# Reading a minibinder interface on a C_GCAxxG_C_C family protein

A tryptophan, with its broad double ring, marks a mostly helical site on a C_GCAxxG_C_C family protein from the Asgard group. Our 73-residue minibinder faces this site with two helices.

Target sequence: METDGELSFNCAESVIIKTRRDLQLDEIDTSCMQVASVLGGGIAGSGRVCGAVTGGVMCLGVLLGTTGTEIPAEFNRKRNQARNIIGRFLEDFATAWGTTTCRYLRAMDKGKREPAGTQRGEKNEGEFHCEEYVQWVFEWLKDYLNQ

Starting binder: SERELREKDARLARINRRLDRLYRELLRVKASPRAESPAGKARIRDINAQRAKLQREFVAILKEMDAIRAAMQ

Computed backbone of the complex, before any changes:
Amino acid sequence: METDGELSFNCAESVIIKTRRDLQLDEIDTSCMQVASVLGGGIAGSGRVCGAVTGGVMCLGVLLGTTGTEIPAEFNRKRNQARNIIGRFLEDFATAWGTTTCRYLRAMDKGKREPAGTQRGEKNEGEFHCEEYVQWVFEWLKDYLNQ
Amino acid sequence: SERELREKDARLARINRRLDRLYRELLRVKASPRAESPAGKARIRDINAQRAKLQREFVAILKEMDAIRAAMQ
């Protein structure tokens, strides 16, 4: 539950913040946060690709992506390599969670709490499950960097 | 049909309860002093494999329901 005066970060922002802090990726800067800020809720709230996934893709892009200053052969080589690695990340996420689609992930998360404590306490259940996706993405990135 | 959607909703609810039980078990195993042992790690992997299977089933049912709703338009 949020408190007044504290920022509430979406899943993409949370991945960016955790990765920058705990994996010491100083290339993650304010521009990355600006992009991540619009990726929550499955890209601008549309229920599409999960924010934890797009946040992970952003981190991989920072590590592996092109800058647009490369000569053509190197540009293509870097982009193809990055896409192969991100493809594995996406496959691993979908294997672990069943989908990358925010709307479906949220539908599954909504039912995870047994109503044993009564149903009235259904506040912010999605925030809890978002953290599990964020942690999973972080661990994937950590493992990737340790290879 | 409306009946078909209700039947699928009931299946989703049953899967959710199974996922919740697995999640609680996962948290309990992770909190155990033996979580990092080979046996603990194996148990965590098994729980997560079972969760993943149920999550895929859940998603498949959601897609079927989306198709049914679209056809009812």

All structures and binding effects described here are computed predictions, not measurements.

Each candidate carries mutations made in the parent, the best design so far. A candidate that improves on the parent replaces it; otherwise its mutations are dropped.

## The surface around target Met108

Problem: Binder Leu19, in helix 1, has no steady target contact. What happens if we mutate Leu19 to Lys?

Solution: The predicted effect is strongly negative, and no reliable binding mode emerges. Leucine may support the binder's own packing, which a charge could disturb.

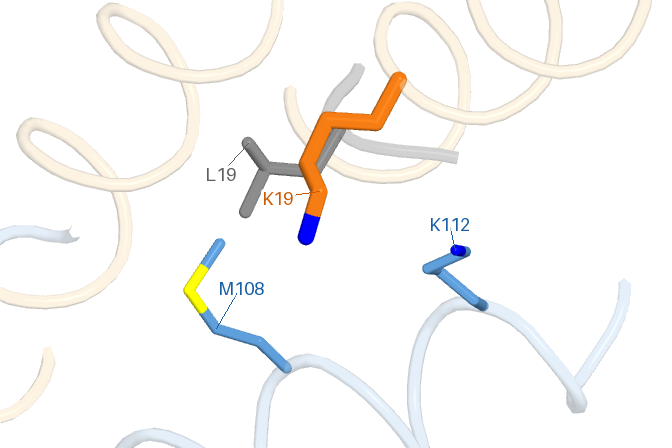
Leu19 to Lys near target Met108 and Lys112, with the old side chain gray, the new one orange and target residues blue. Dashes in these pictures mark polar contacts in a single prediction; the description keeps to bonds found in a majority of the models.

Problem: Binder Phe58, in helix 2, rests against target Ala107 and Met108. What does Phe58 to Tyr do?

Solution: The predicted effect is large and positive, making this the parent. Tyr58 stays on Met108, while hydrogen bonds appear elsewhere: binder Asn16 to the target Gly111 backbone, and binder Gln55 to target Lys112 and the Ala96 backbone. The hydroxyl has no identified partner, so it may help by shifting how the helices sit.

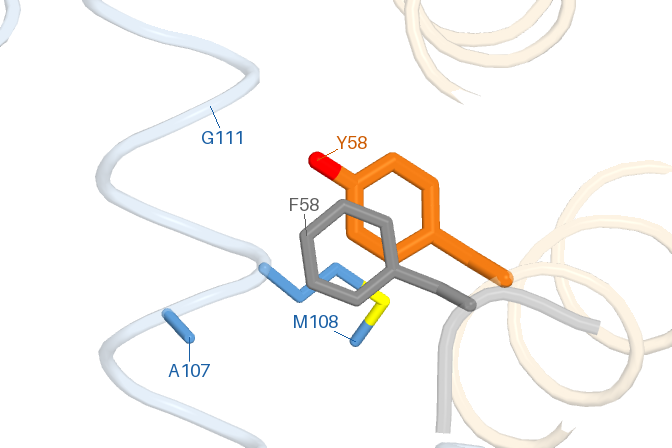
Phe58 to Tyr beside target Ala107, Met108 and Gly111.

Problem: Binder Leu19 now grazes target Lys112, and binder Tyr23 grazes target Glu132. How does Leu19 to Tyr fare with Tyr23 to Lys?

Solution: The pair has a strongly negative predicted effect and leaves the docking uncertain. A ring at position 19 may be too bulky, but either mutation could be responsible.

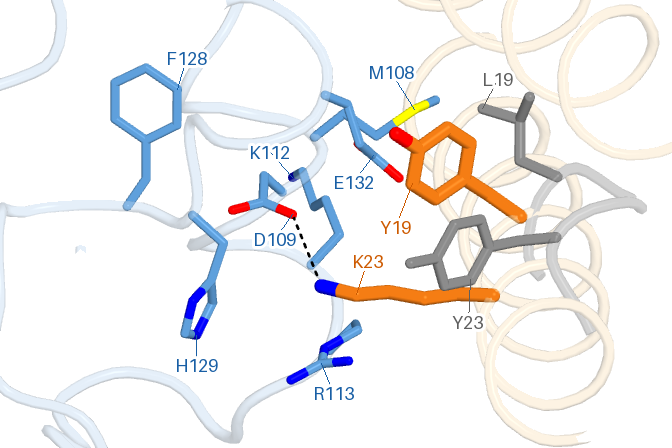
Leu19 to Tyr and Tyr23 to Lys near target Met108, Lys112 and Glu132.

## Helix 2 and its neighbours

Problem: Binder Ala52 lies against target Ala96. What follows from Ala52 to Leu?

Solution: The predicted effect is sharply negative, with no dependable complex. Two alanines allow a close approach, which leucine probably obstructs.

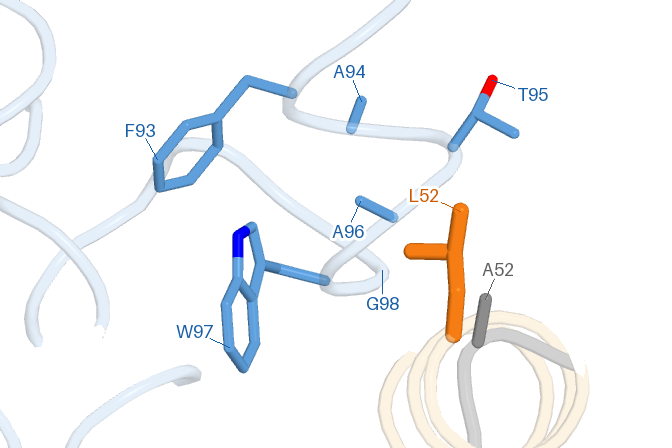
Ala52 to Leu, overlaid on the parent's pose, near target Thr95, Ala96 and Trp97.

Problem: Binder Leu19 skims target Lys112, while binder Tyr58 leans on target Met108. What about Leu19 to Tyr with Tyr58 to Asp?

Solution: Again the predicted effect is large and negative, and the binder finds no clear placement. Aspartate is a poor partner for nonpolar methionine, though Tyr19 may also contribute.

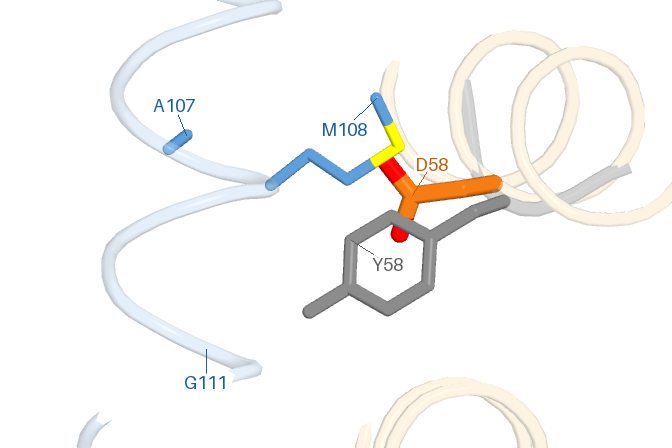
Tyr58 to Asp, overlaid on the parent's pose, beside target Ala107 and Met108.

Problem: Binder Val59 touches target Gly98 and Thr99, and binder Leu62 touches target Tyr104 and Ala107. What if they trade side chains, Val59 to Leu and Leu62 to Val?

Solution: The swap has a strongly negative predicted effect, with no convincing pose. Composition is unchanged, so the placement of nonpolar bulk seems to matter.

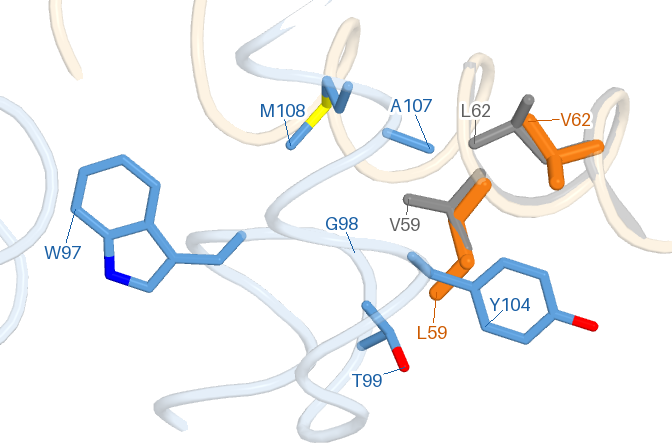
Val59 to Leu and Leu62 to Val, overlaid on the parent's pose, near target Gly98, Thr99, Tyr104 and Ala107.

Problem: Binder Arg51 forms a salt bridge with target Glu132, close to the like-charged target Lys112. Binder Lys63 lies on target Tyr104. What do Arg51 to Lys and Lys63 to Asp do together?

Solution: Their predicted effect is heavily negative, and the docking becomes unreliable. Lysine may not reproduce arginine's bridge, or aspartate may be too short to cover the tyrosine.

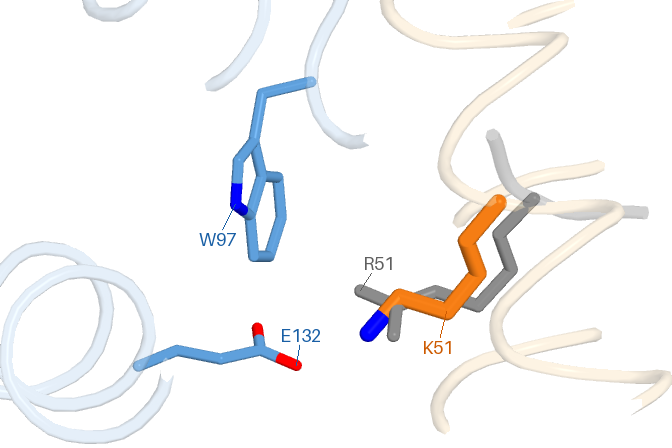
Arg51 to Lys, overlaid on the parent's pose, near target Trp97 and Glu132.

## Target Tyr104 and the adjoining surface

Problem: Binder Asp66 makes a salt bridge with target Arg103, and both touches and hydrogen-bonds to target Tyr104. How does Asp66 to Tyr perform?

Solution: A large negative effect is predicted, without a trustworthy pose. The likely cause is the loss of a compact carboxylate serving two partners.

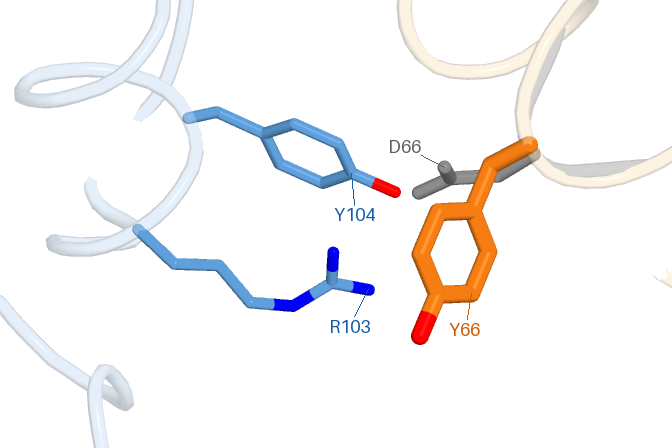
Asp66 to Tyr, overlaid on the parent's pose, beside target Arg103 and Tyr104.

Problem: Binder Leu62 nestles against target Tyr104 and Ala107. What comes of Leu62 to Ile?

Solution: The predicted effect is strongly negative, and no firm binding mode remains. Isoleucine matches leucine in size but branches nearer the backbone, which may spoil the fit and favors helices less.

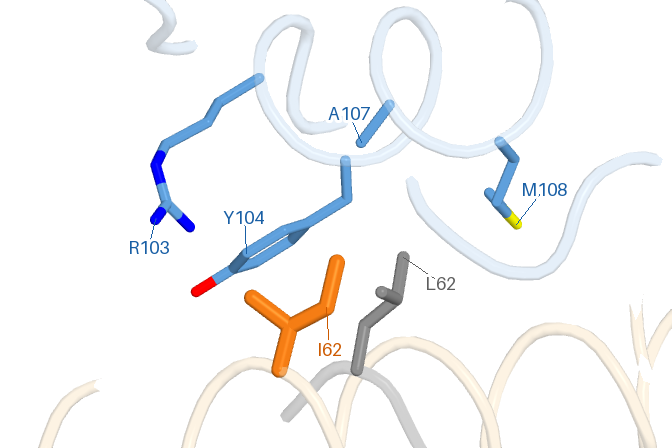
Leu62 to Ile near target Tyr104, Ala107 and Met108.

Problem: Binder Asp20 has no lasting target contact in the parent, and binder Tyr58 covers target Met108. What results from Asp20 to Tyr with Tyr58 to His?

Solution: The predicted effect is far into the negative, with the placement unresolved. Histidine's smaller, more polar ring may cover methionine poorly, but Tyr20's share is unknown.

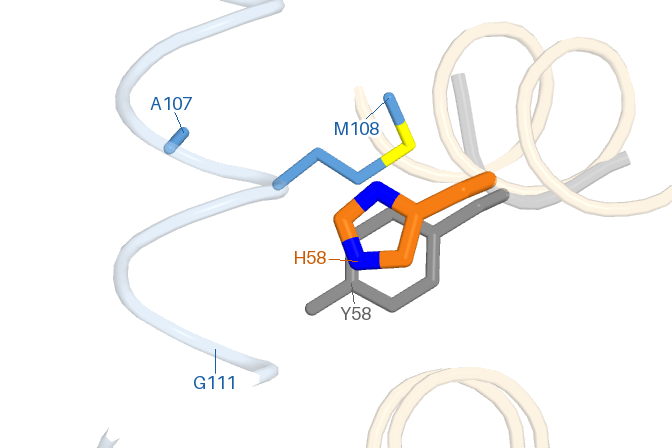
Tyr58 to His, overlaid on the parent's pose, beside target Ala107 and Met108.

Problem: Binder Leu62 and Lys63 both touch target Tyr104, and Leu62 also meets target Ala107. How do Leu62 to Ile and Lys63 to Arg combine?

Solution: The predicted effect is strongly negative, again without a reliable complex. Ile62 alone does likewise, so we learn only that Arg63 does not rescue it.

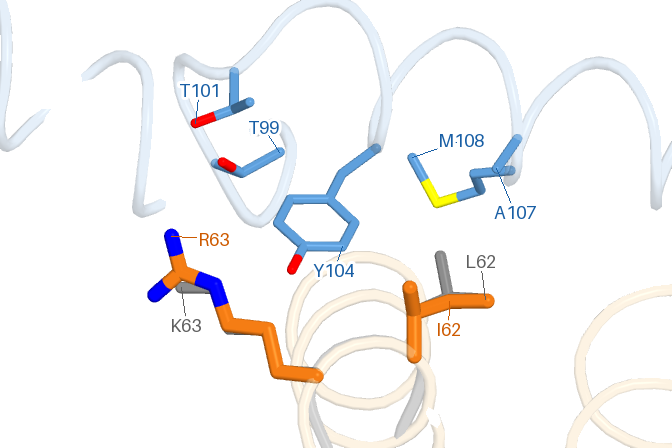
Leu62 to Ile and Lys63 to Arg, overlaid on the parent's pose, around target Tyr104 and Ala107.

Problem: Binder Leu19 brushes target Lys112, and binder Val59 sits on target Gly98 and Thr99. What about Leu19 to Val with Val59 to Thr?

Solution: Together they have a large negative predicted effect and no settled pose. Threonine puts a hydroxyl where a methyl was, while valine shortens position 19; either could weaken packing.

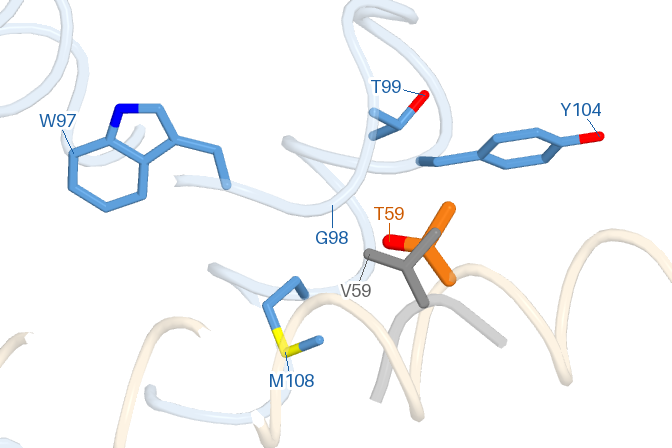
Val59 to Thr near target Gly98, Thr99 and Tyr104.

## The charged rim and target Trp97

Problem: Binder Tyr23 only just reaches target Glu132, and binder Arg69 has no steady partner. What happens with Tyr23 to Lys and Arg69 to Glu?

Solution: The predicted effect is positive, and both mutations enter the parent. Lys23 forms a salt bridge with target Glu132, and Glu69 forms one with target Arg113. Binder Leu19 gains contact with target Met108, and binder Leu62 with Arg113. Binder Asn16 moves its hydrogen bond to the Met108 backbone, while binder Gln55 loses its bond to target Ala96.

Charge pairing probably helps, though neither bridge is tested alone. The result also points to Tyr19 as the trouble in the earlier Lys23 candidate.

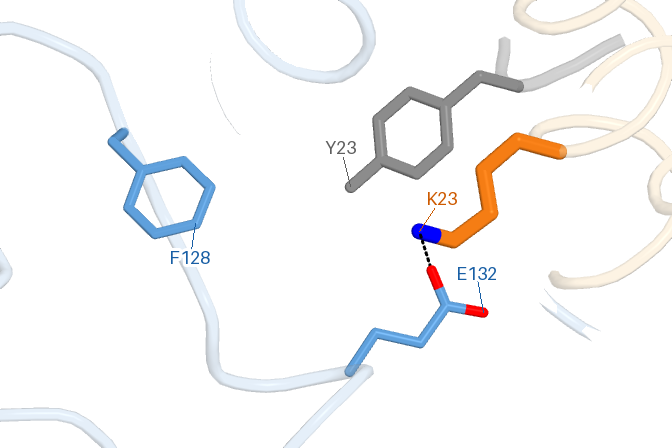
Tyr23 to Lys near target Phe128 and Glu132.

Problem: Binder Gln55 lies against target Trp97 and Met108, while binder Glu64 has no stable target contact. What do Gln55 to Asn and Glu64 to Gln bring?

Solution: This pair has a positive predicted effect and is carried forward. Asn55 keeps both contacts and hydrogen-bonds to the target Ala96 backbone, although binder Asn16 and Leu19 lose their interactions with Met108. The shorter amide may suit that backbone better, but Gln64, still without a partner, could help indirectly.

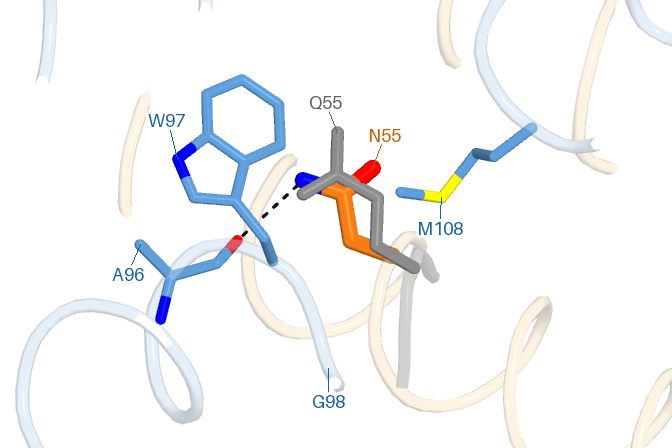
Gln55 to Asn beside target Ala96, Trp97 and Met108.

## Contacts along both helices

Problem: Binder Leu62 now touches target Tyr104 and Arg113, with binder Lys63 still on Tyr104. What is the effect of Leu62 to Phe with Lys63 to Arg?

Solution: It is predicted to be strongly negative. Phe62 adds target Arg103 and Ala107 to its contacts, and Arg63 stays on Tyr104. Despite some new backbone hydrogen bonds, binder Arg56, Val59 and Asp66 lose packing against target Thr95, Met108 and Tyr104, respectively. The added bulk may displace helix 2.

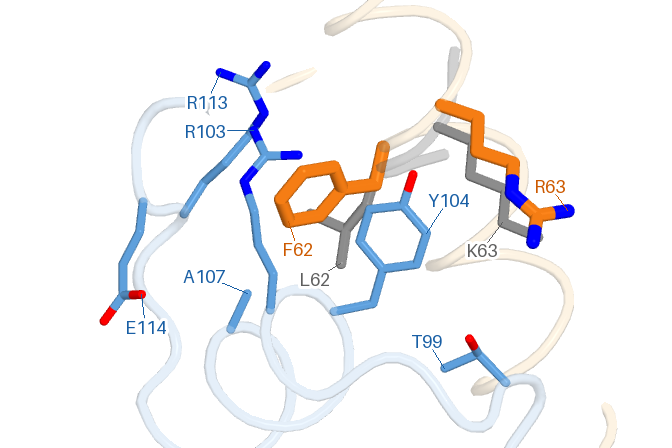
Leu62 to Phe and Lys63 to Arg near target Arg103, Tyr104, Ala107 and Arg113.

Problem: Binder Asn16 lightly touches target Met108 and Gly111. Binder Asn55 bonds to the target Ala96 backbone and rests on Trp97 and Met108. How do Asn16 to Lys and Asn55 to His fare?

Solution: A positive effect is predicted, giving a new parent. Lys16 hydrogen-bonds to the target Asp109 backbone and lies against Gly111. His55 preserves asparagine's interactions, while binder Val59 loses touch with Met108. Lysine's reach or histidine's flat ring could explain the gain.

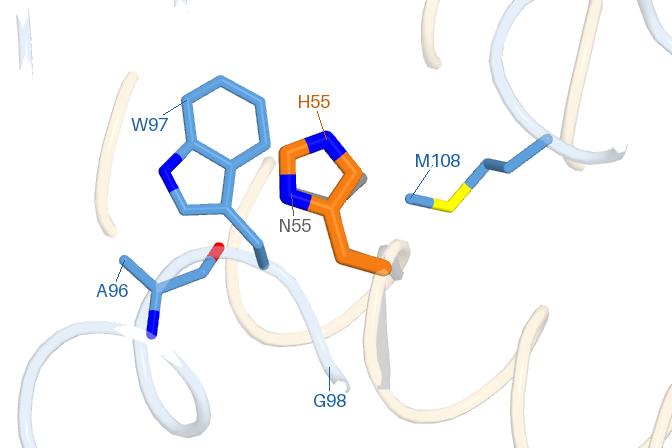
Asn55 to His beside target Ala96, Trp97 and Met108.

Problem: Binder Leu19 rests on target Met108, and binder Arg51 pairs with target Glu132. What follows from Leu19 to Trp with Arg51 to His?

Solution: The predicted effect is large and negative. Trp19 still meets Met108, but His51 has no steady partner. Binder Tyr58 gains a hydrogen bond to the target Ala107 backbone, while binder His55 loses its Ala96 bond and binder Lys23 its packing on Glu132. Short, mostly neutral histidine probably cannot replace arginine, and tryptophan may add crowding.

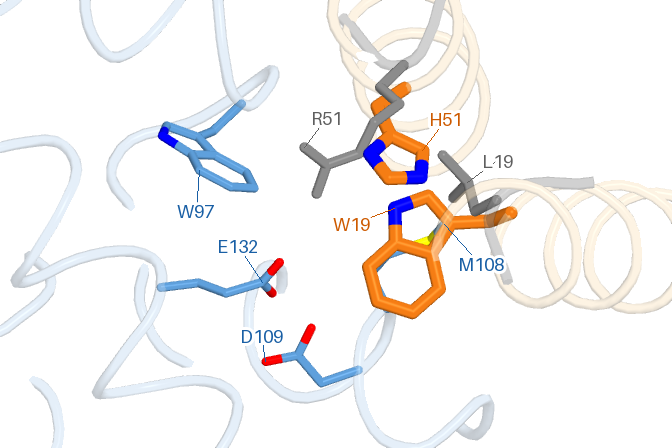
Leu19 to Trp and Arg51 to His near target Trp97, Met108 and Glu132.

## What this target wants

The best design carries Lys16, Lys23, His55, Tyr58, Gln64 and Glu69. It is predicted to be far better than the start, with a confidently modelled interface.

Best design: SERELREKDARLARIKRRLDRLKRELLRVKASPRAESPAGKARIRDINAQRAKLHREYVAILKQMDAIEAAMQ

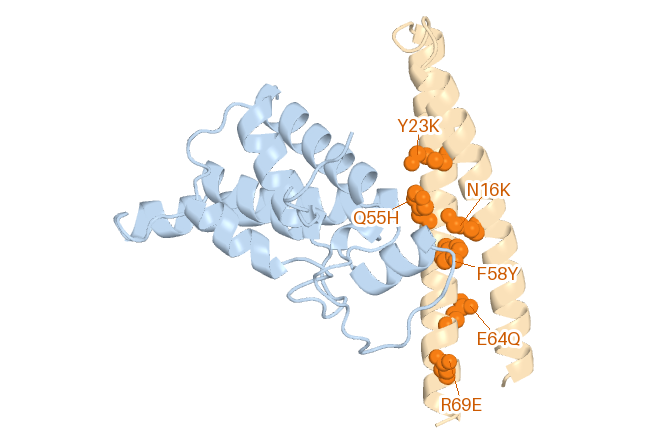
The final complex, with the target pale blue, the binder pale orange and side chains that differ from the start as orange spheres.

The predictions favor a closely fitted helix 2: small Ala52 against target Ala96, Tyr58 on target Met108, Val59 on target Gly98 and Thr99, and Leu62 with Lys63 on target Tyr104. Binder position 55 suits a compact polar side chain that rests on target Trp97 and bonds to the Ala96 backbone.

Around this core, they favor complementary charges: binder Lys23 and Arg51 for target Glu132, Asp66 for target Arg103, and Glu69 for target Arg113. Binder Lys16 supplies a backbone hydrogen bond. Several of these preferences rest on paired mutations and are less certain individually.

The predictions argue against extra bulk at binder position 52, reshaping Leu62 and removing the carboxylate at 66. Every candidate replacing Leu19 or Arg51 also does much worse, so both are best retained.